# Fitting a helical minibinder to the strands of Faustovirus YwqK

A protein surface that mixes charged and oily side chains poses a double problem: a partner has to cover the hydrophobic patches without stranding the charges beside them. The site studied here, on the toxin-antitoxin system protein YwqK from Faustovirus, was such a surface, and its partner was a 74-residue helical minibinder. All structures and binding effects described here were computed, not measured.

Target sequence: MSYNCYLMKFNFAFIKLKFVCYKTPKGGTMSAPKKPQVLIEEFEHGKCESEITSTDGRDIIKHGPSKTWLKSRLVLSEHYKHGKRDGLQTKYYTNGDVYKTVNWVDGVKHGDVCVNLENGNCVKYTNVNGEISGPKYTWNARGDLIECVEFD

Starting binder: MEEEEEEEIREDLIERVRILVRYMKKDPDIAEKILKKLRTMPVSEAAEIYQELLDRVVSKNLFDDDDDDEEEED

Predicted complex (target, then binder):
Amino acid sequence: MSYNCYLMKFNFAFIKLKFVCYKTPKGGTMSAPKKPQVLIEEFEHGKCESEITSTDGRDIIKHGPSKTWLKSRLVLSEHYKHGKRDGLQTKYYTNGDVYKTVNWVDGVKHGDVCVNLENGNCVKYTNVNGEISGPKYTWNARGDLIECVEFD
Amino acid sequence: MEEEEEEEIREDLIERVRILVRYMKKDPDIAEKILKKLRTMPVSEAAEIYQELLDRVVSKNLFDDDDDDEEEED
């Protein structure tokens, strides 16, 4: 087993980029790589780990999950396809509770959004091609519907 | 305790975004608006903005690494 961790030359004193590439053992010519390539972006109080792909050997492109920690607390979890957000995005409070979920399609917000506010209120709405569409609901901490606003 | 730690995280993110927007040569008015918003948004949203800016900077430098100019005009 032979794996490389590359430190990219980058002219920022506060950012260290590490490229982790897993190699398939010699003789596995018919099998796909067993583990994804990962870009690690480290800074003083945080880290981002993103699965990546490379097309034609030139680009490092996010493809798969991407997670950001600040002071060892997961604050952001996303999914990418070919460099664009695609799938579920979860944003967290620093205490680990879910703050907000957003759905993305091909780099554009599309689908349900849920927001859990600190006062216990919950907001839900839907994006269609980046725009709020249809009802936006707000419930209080007791579960009572306290607001509904129609968009479109 | 959580408020103090969150403020420390926020100030670090603000400083890192400041460096990125200067490196990208963003319009100063636009850069100030971005930095101003970072002071009041949730930390996870600030982290999202930081990641977007960092991605642009990283992508640009990966394309240009081979063309690092060793020739000085000096």

Each design was made from, and compared with, the current lead, initially the starting binder. Mutated residues always belong to the binder, and the residues they touch to the target.

## Glu5Asp, Leu13Glu, Pro42Ile, Glu48Leu

The first design had aspartate in place of Glu5 and glutamate in place of Leu13 in helix 1, isoleucine for loop residue Pro42, and leucine for Glu48 in helix 3. Glu5 and Glu48 had formed salt bridges with the target's Arg73 and Lys91, while Leu13 touched Leu70 and Pro42 touched Tyr99. Predicted affinity fell sharply, and no reliable pose emerged. Placing a charge against oily Leu70 was one plausible cost.

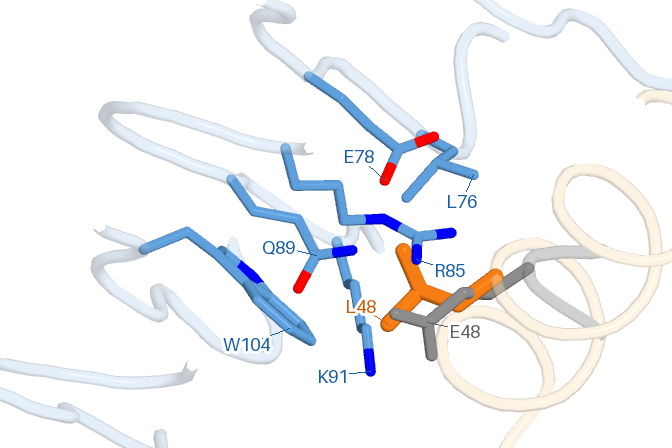
Leucine in place of Glu48, overlaid on the earlier pose near target Gln89 and Lys91, with the old side chain gray, the new one orange and target residues blue. The close-ups each come from a single predicted structure, whose polar contacts are dashed; the discussion ignores those that don't recur across predictions.

## Leu20Ile, Asn61Tyr

Isoleucine went in place of Leu20 in helix 1, and tyrosine in place of Asn61 in helix 3. Neither original residue had touched the target consistently. Predicted affinity held level, so the lead stayed. Tyr61 reached the target's Phe10, but this aromatic contact brought no evident benefit.

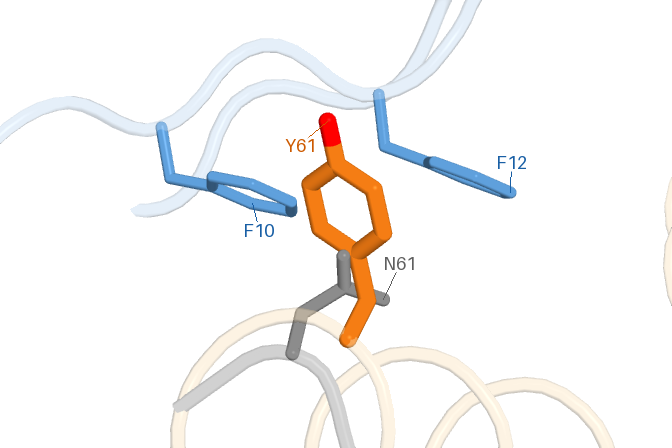
Tyrosine in place of Asn61, with target Phe10 and Phe12.

## Glu45Arg, Gln51Trp, Asn61Val, Leu62Met

Helix 3 received arginine in place of Glu45, tryptophan for Gln51, valine for Asn61 and methionine for Leu62. Glu45 had paired with the target's Lys91 and Lys100 and hydrogen-bonded to Tyr99; Gln51 lay against Cys48, and Leu62 against Ile60. A steep fall in predicted affinity followed, with the binder's placement unresolved. Arginine would probably be repelled by those lysines, although the other mutations may have contributed.

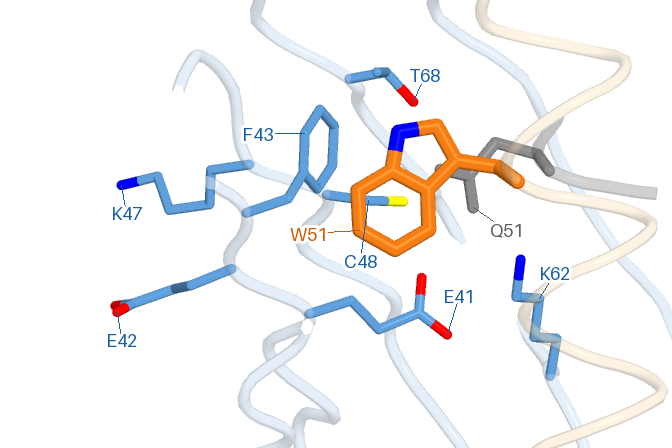
Tryptophan in place of Gln51, overlaid on the earlier pose near target Glu41, Cys48 and Lys62.

## Arg16Val, Glu45Leu, Leu54Lys, Phe63Ile

This design put valine in place of Arg16, leucine for Glu45, lysine for Leu54 and isoleucine for Phe63. Glu45 had held the lysines, while Arg16 in helix 1 rested on the target's Phe43, Leu54 in helix 3 on Glu41, and loop residue Phe63 on Asp59. Predicted affinity fell heavily, and no dependable complex formed. Leucine cannot make salt bridges, and valine may have been too short to cover Phe43.

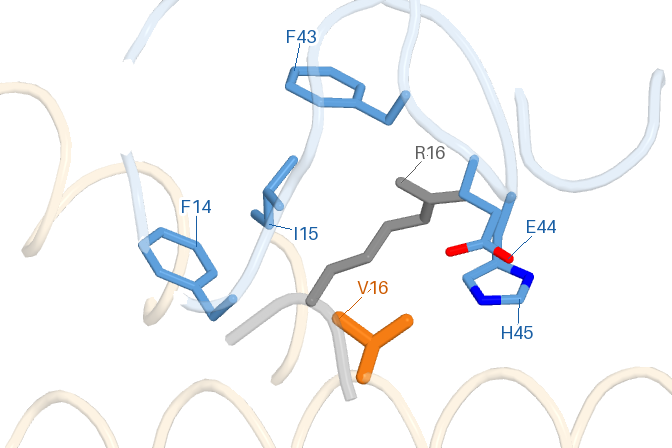
Valine in place of Arg16, with target Phe14, Phe43 and Glu44.

## Glu6Ala, Ala47Pro, Val57Ile, Asn61Arg

Alanine in place of Glu6 accompanied proline for Ala47, isoleucine for Val57 and arginine for Asn61. Glu6 had grazed the target's Thr94, Ala47 had brushed Thr68, Val75 and Leu76, and Val57 had touched Phe12. Predicted affinity fell, leaving the pose uncertain. Proline lacks a backbone amide hydrogen and may have distorted helix 3.

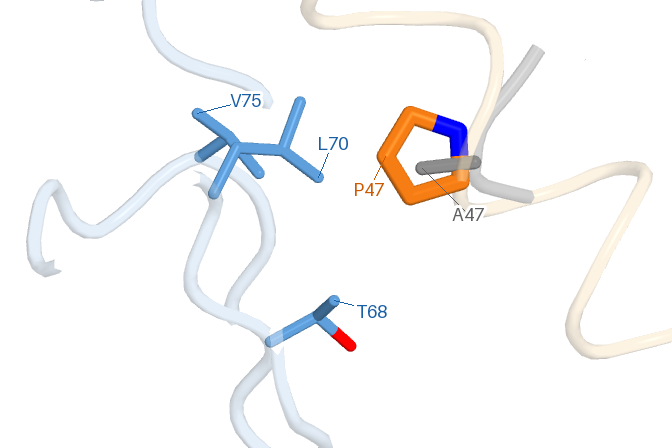
Proline in place of Ala47, with target Thr68, Leu70 and Val75.

## Glu8Asp, Tyr23Leu, Ser44Tyr, Glu48Ser

Helix 1 took aspartate in place of Glu8 and leucine for Tyr23; helix 3 took tyrosine for Ser44 and serine for Glu48. The glutamates had paired with the target's Lys71 and Lys91 respectively, Tyr23 had skimmed Phe12, and Ser44 had nestled against Val75 and Lys91. Predicted affinity fell a long way, with no convincing pose. Crowding by Tyr44 was one possible cause.

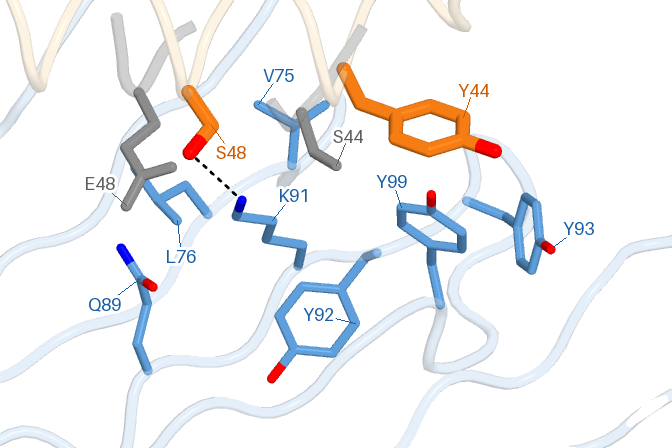
Tyrosine in place of Ser44 and serine in place of Glu48, with target Val75, Gln89 and Lys91.

## Asp12Phe, Glu52Lys

Phenylalanine was put in place of Asp12 in helix 1, and lysine in place of Glu52 in helix 3. Asp12 had touched the target's His45 near the like charge of Glu44, and Glu52 had paired with Arg85. Predicted affinity fell, and the binder found no settled position. A ring may have suited that polar loop poorly, or Arg85 may have repelled the lysine.

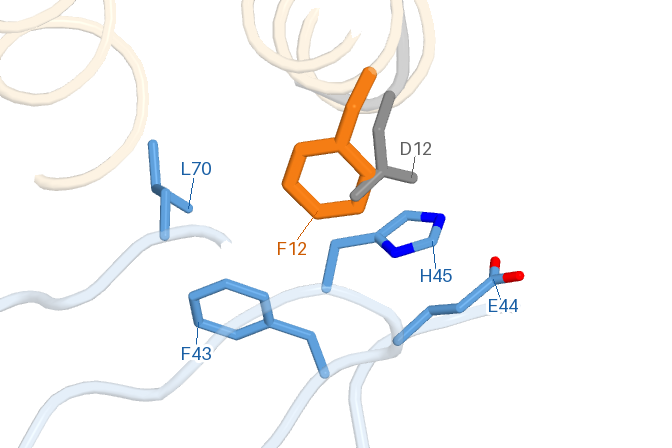
Phenylalanine in place of Asp12, with target Phe43, Glu44 and His45.

## Ile9Ala, Leu54Gln, Val58Arg, Asp74Gln

Here alanine stood in place of Ile9, glutamine for Leu54, arginine for Val58 and glutamine for the terminal Asp74. Ile9 in helix 1 had touched the target's Leu70 and Lys71; in helix 3, Leu54 met Glu41 and Val58 met Leu17. Asp74 had no lasting partner.

Predicted affinity rose, and this design became the current lead. Ala9 kept Leu70, Gln54 only grazed Glu41, and Arg58 lay against Ile60, near the like charge of Lys62. Polar side chains may have suited the surroundings of Glu41 better, but the contacts offered no clear explanation.

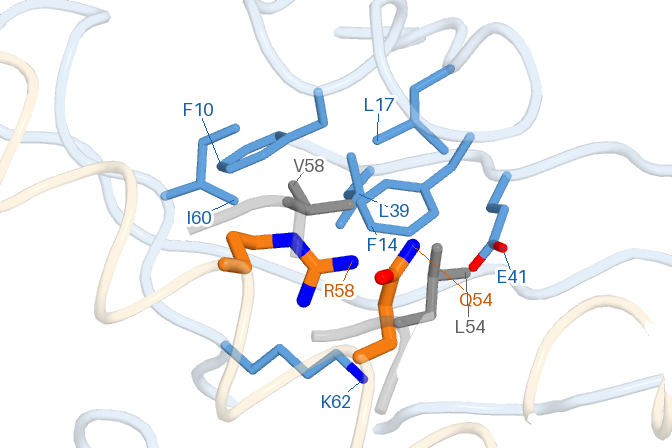
Arginine in place of Val58 and glutamine in place of Leu54, with target Glu41, Ile60 and Lys62.

## Arg16Tyr, Asp55Phe

Tyrosine in place of Arg16 was paired with phenylalanine in place of Asp55 in helix 3. In the current lead, Arg16 formed a salt bridge with the target's Glu41 and covered Phe43, while Asp55 paired with Lys62 and hydrogen-bonded to Tyr80. The fall in predicted affinity was large, and no pose could be trusted. Neither ring could replace the charge it displaced, a likely reason.

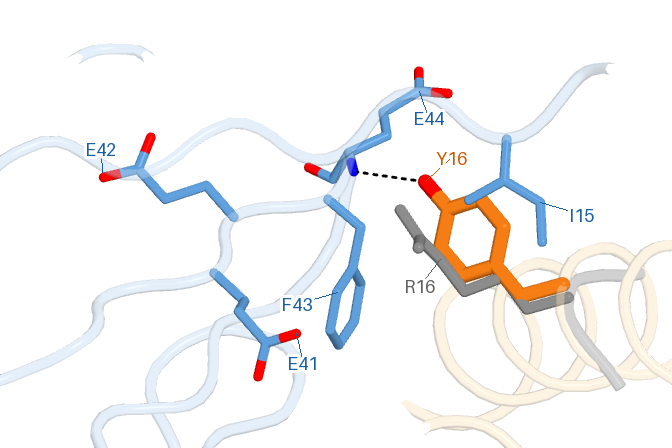
Tyrosine in place of Arg16, with target Glu41, Phe43 and Glu44.

## Leu20Glu, Glu45Met, Tyr50Arg, Asp69Arg

The mutations were glutamate in place of Leu20, methionine for Glu45, and arginine for both Tyr50 in helix 3 and Asp69 in helix 4. Glu45 had bridged the lysines and Tyr50 had hydrogen-bonded to the target's Glu41; Leu20 and Asp69 merely brushed target Phe14 and Arg58. Predicted affinity fell steeply, without a credible pose. Loss of the carboxylate at position 45 was again a suspect.

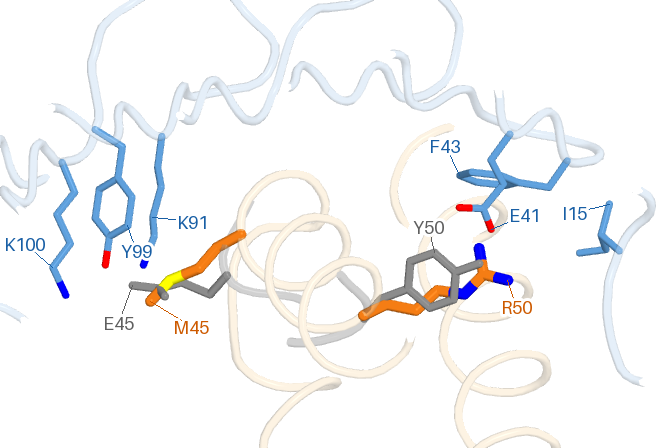
Methionine in place of Glu45 and arginine in place of Tyr50, overlaid on the earlier pose near target Glu41, Lys91 and Lys100.

## Ala9Tyr, Leu20Phe, Glu48Leu, Val57Leu

Tyrosine in place of Ala9 came with phenylalanine for Leu20 and leucine for both Glu48 and Val57. Ala9 had touched the target's Leu70, Leu20 and Val57 had bordered Phe14, and Glu48 had engaged Arg85, Gln89 and Lys91.

Predicted affinity fell. The pose shifted, with Tyr9 reaching His45, Phe20 meeting Phe14, Leu57 meeting Phe12, and Leu48 lying against Thr68, Val75, Leu76 and Lys91. The new packing apparently did not repay the lost salt bridges, including those from the binder's Glu5 to Arg73 and Glu8 to Lys71.

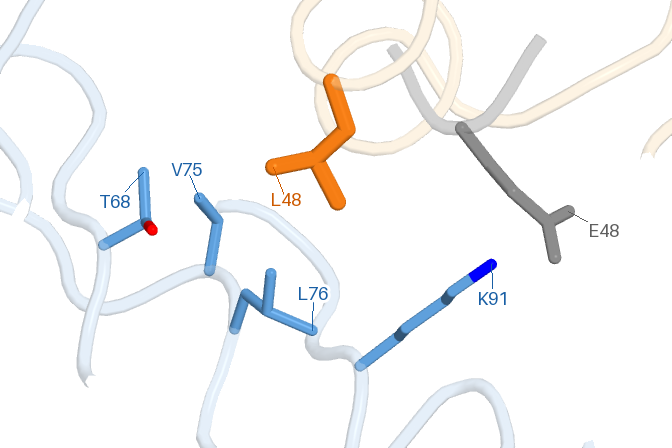
Leucine in place of Glu48, with the old binder overlaid on the new pose near target Val75, Leu76 and Lys91.

## Ser44Val, Glu52Ile

Valine went in place of Ser44, which had touched the target's Val75 and Lys91, and isoleucine in place of Glu52, which by now only skimmed Arg85. The result was a fall in predicted affinity. Val44 added contact with Tyr99 and Ile52 stayed marginal, but the binder's Glu48 and Glu5 lost their packing against Lys91 and Lys71. The branched valine may have disturbed a close fit.

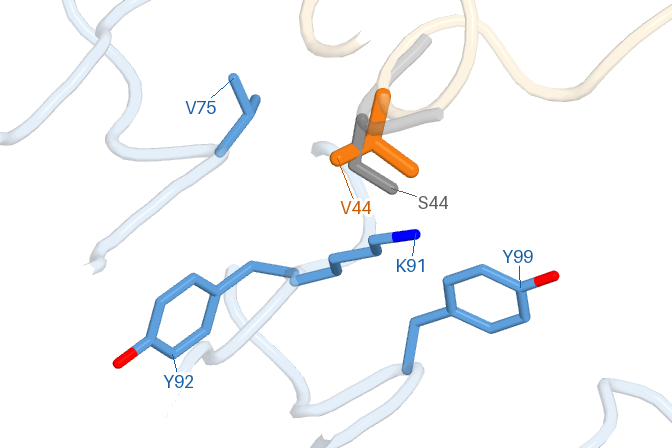
Valine in place of Ser44, with target Val75, Lys91 and Tyr99.

## Glu45Gln, Gln51Leu

This design carried glutamine in place of Glu45, the partner of the target's Lys91 and Lys100, and leucine in place of Gln51, which had touched Cys48 and hydrogen-bonded to Lys62. Predicted affinity fell markedly, and the complex was poorly defined. Glutamine keeps glutamate's shape, which pointed to charge as the requirement, though the hydrogen bond lost at position 51 could also have mattered.

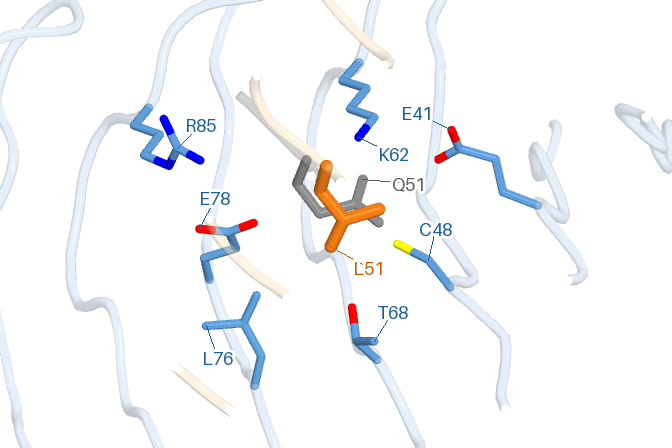
Leucine in place of Gln51, with target Glu41, Cys48 and Lys62.

## Glu48Gln, Asp55Glu

Glutamine in place of Glu48 and glutamate in place of Asp55 altered the partners of the target's Lys91 and Lys62. Predicted affinity fell drastically, and no firm pose remained. One mutation removed a charge and the other extended a charge's reach, so either could have upset the pairing along helix 3.

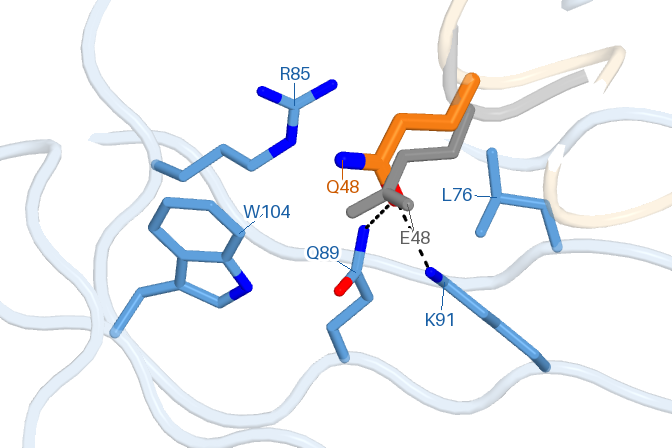
Glutamine in place of Glu48, with target Arg85, Gln89 and Lys91.

## Asp12Glu, Tyr23Phe

Helix 1 received glutamate in place of Asp12 and phenylalanine in place of Tyr23. Asp12 had hydrogen-bonded to the backbone of the target's Glu44 and His45, while Tyr23 grazed Phe14.

Predicted affinity rose sharply, making this the current lead. Glu12 kept the backbone bonds and extended its packing across Phe43, Glu44 and His45, and Phe23 settled against the target's Phe12. The extra methylene probably helped the carboxylate fit the loop, but the more hydrophobic ring could share the credit.

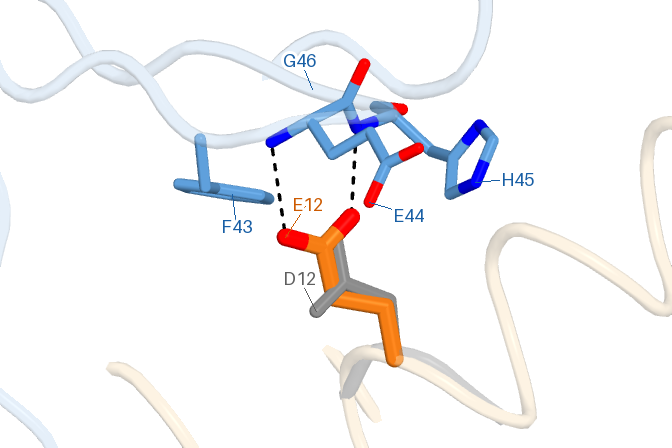
Glutamate in place of Asp12, with target Phe43, Glu44 and His45.

## Ala9Val, Val43Leu, Tyr50His, Glu72Ala

Valine in place of Ala9 was combined with leucine for Val43 and histidine for Tyr50 in helix 3, and alanine for Glu72 in helix 4. Ala9 and Val43 had both touched the target's Leu70, Tyr50 had hydrogen-bonded to Glu41, and Glu72 had no regular contact.

Predicted affinity rose, and these mutations were carried forward. Val9 met His45, Leu70 and Lys71, His50 lay on Phe43, and Leu43 only brushed Leu70 and Thr94. The binder's Leu13 also gained contact with Phe43, and Glu12 a further hydrogen bond to His45. Snugger packing around helix 1 was a plausible explanation.

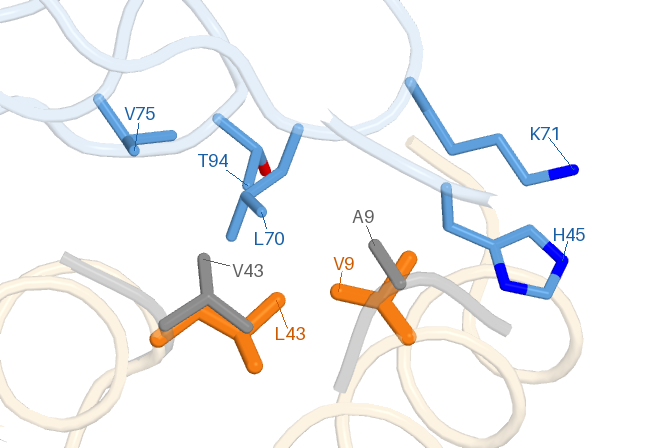
Valine in place of Ala9 and leucine in place of Val43, with target His45, Leu70 and Lys71.

## Ala47Met, Glu52Arg, Asp55Tyr, Asp67Leu

Methionine in place of Ala47 joined arginine for Glu52, tyrosine for Asp55 and leucine for Asp67. Ala47 had lightly touched the target's Thr68, Leu70, Val75 and Leu76, Glu52 had skimmed Arg85, Asp55 had paired with Lys62, and Asp67 lacked a steady partner.

Predicted affinity fell severely. In a shifted pose, Met47 lay against Phe43, Thr68 and Leu70, while the binder's Leu13 lost Phe43 and Leu70, suggesting displacement. Arg52 faced the like charge of Arg85, and Tyr55 gave up the salt bridge, merely grazing Gly83.

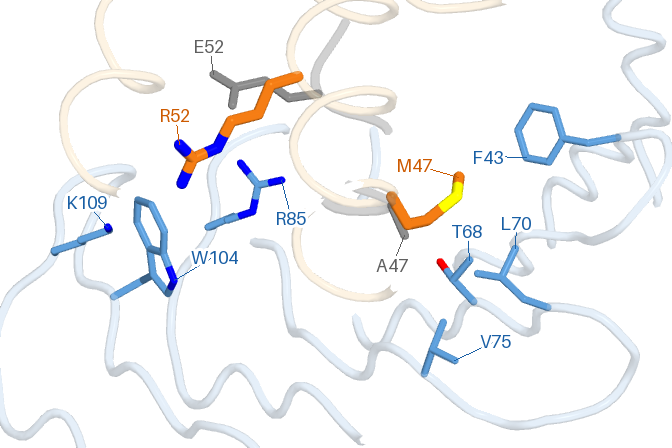
Methionine in place of Ala47 and arginine in place of Glu52, with target Phe43, Leu70 and Arg85.

## Glu48Ala, Arg58Glu, Leu62Tyr, Asp66Leu

This design had alanine in place of Glu48, glutamate for Arg58, tyrosine for Leu62 and leucine for Asp66. Glu48 had engaged the target's Gln89 and Lys91 near the like charge of Glu78, Arg58 had paired with Glu41, and Leu62 had touched Ile60. Asp66 made no lasting contact.

Predicted affinity was essentially unchanged, and the lead stood. The pose moved: Ala48 touched Leu76, Glu58 paired with Lys18, and Tyr62 lost steady contact. New salt bridges from the binder's Glu52 and Asp55 to Arg85 may have offset the losses, so Glu48 was dispensable in this setting.

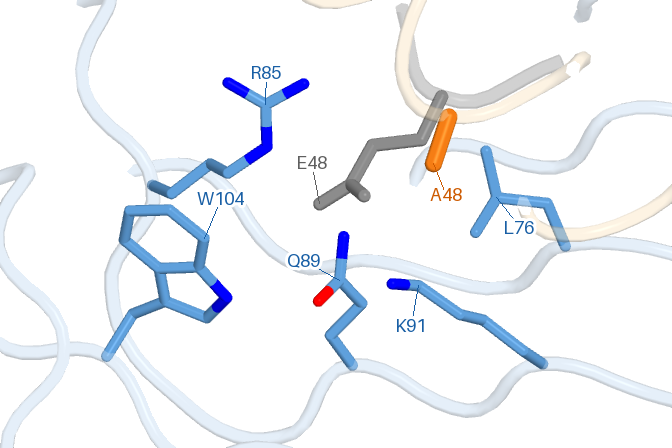
Alanine in place of Glu48, with target Leu76, Gln89 and Lys91.

## What the predictions favored

The best design was the one that introduced Val9, Leu43, His50 and Ala72. It also inherited Glu12, Phe23, Gln54, Arg58 and Gln74. Its interface was confidently modelled, and its predicted affinity was far above the starting binder's.

Final binder: MEEEEEEEVREELIERVRILVRFMKKDPDIAEKILKKLRTMPLSEAAEIHQELQDRVRSKNLFDDDDDDEEAEQ

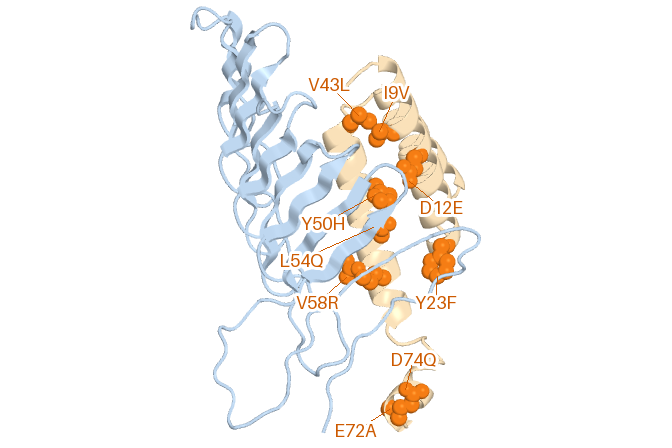
The final complex, with the target pale blue, the binder pale orange and side chains that differ from the start as orange spheres.

On helix 1, the predictions favored glutamate at position 12 against the backbone of the target's Glu44 and His45, compact hydrophobic residues at 9 and 13 around Leu70, and arginine at 16 over Phe43. On helix 3, they favored glutamate at 45 for the target's Lys91 and Lys100, aspartate at 55 for Lys62, small residues at 44 and 47, and histidine at 50 against Phe43. Gln51, Gln54 and Arg58 supplied polar partners for the target's Glu41.

Mutations were never tested singly, so these preferences remained inferences. Every design that replaced the binder's Arg16, Glu45, Gln51 or Asp55 fell far in predicted affinity, whereas Glu48 could be spared in one rearranged pose. The predictions argued against proline within helix 3, bulk at its close approaches, positive charge at position 52 beside the target's Arg85, and hydrophobic contact bought at the expense of salt bridges.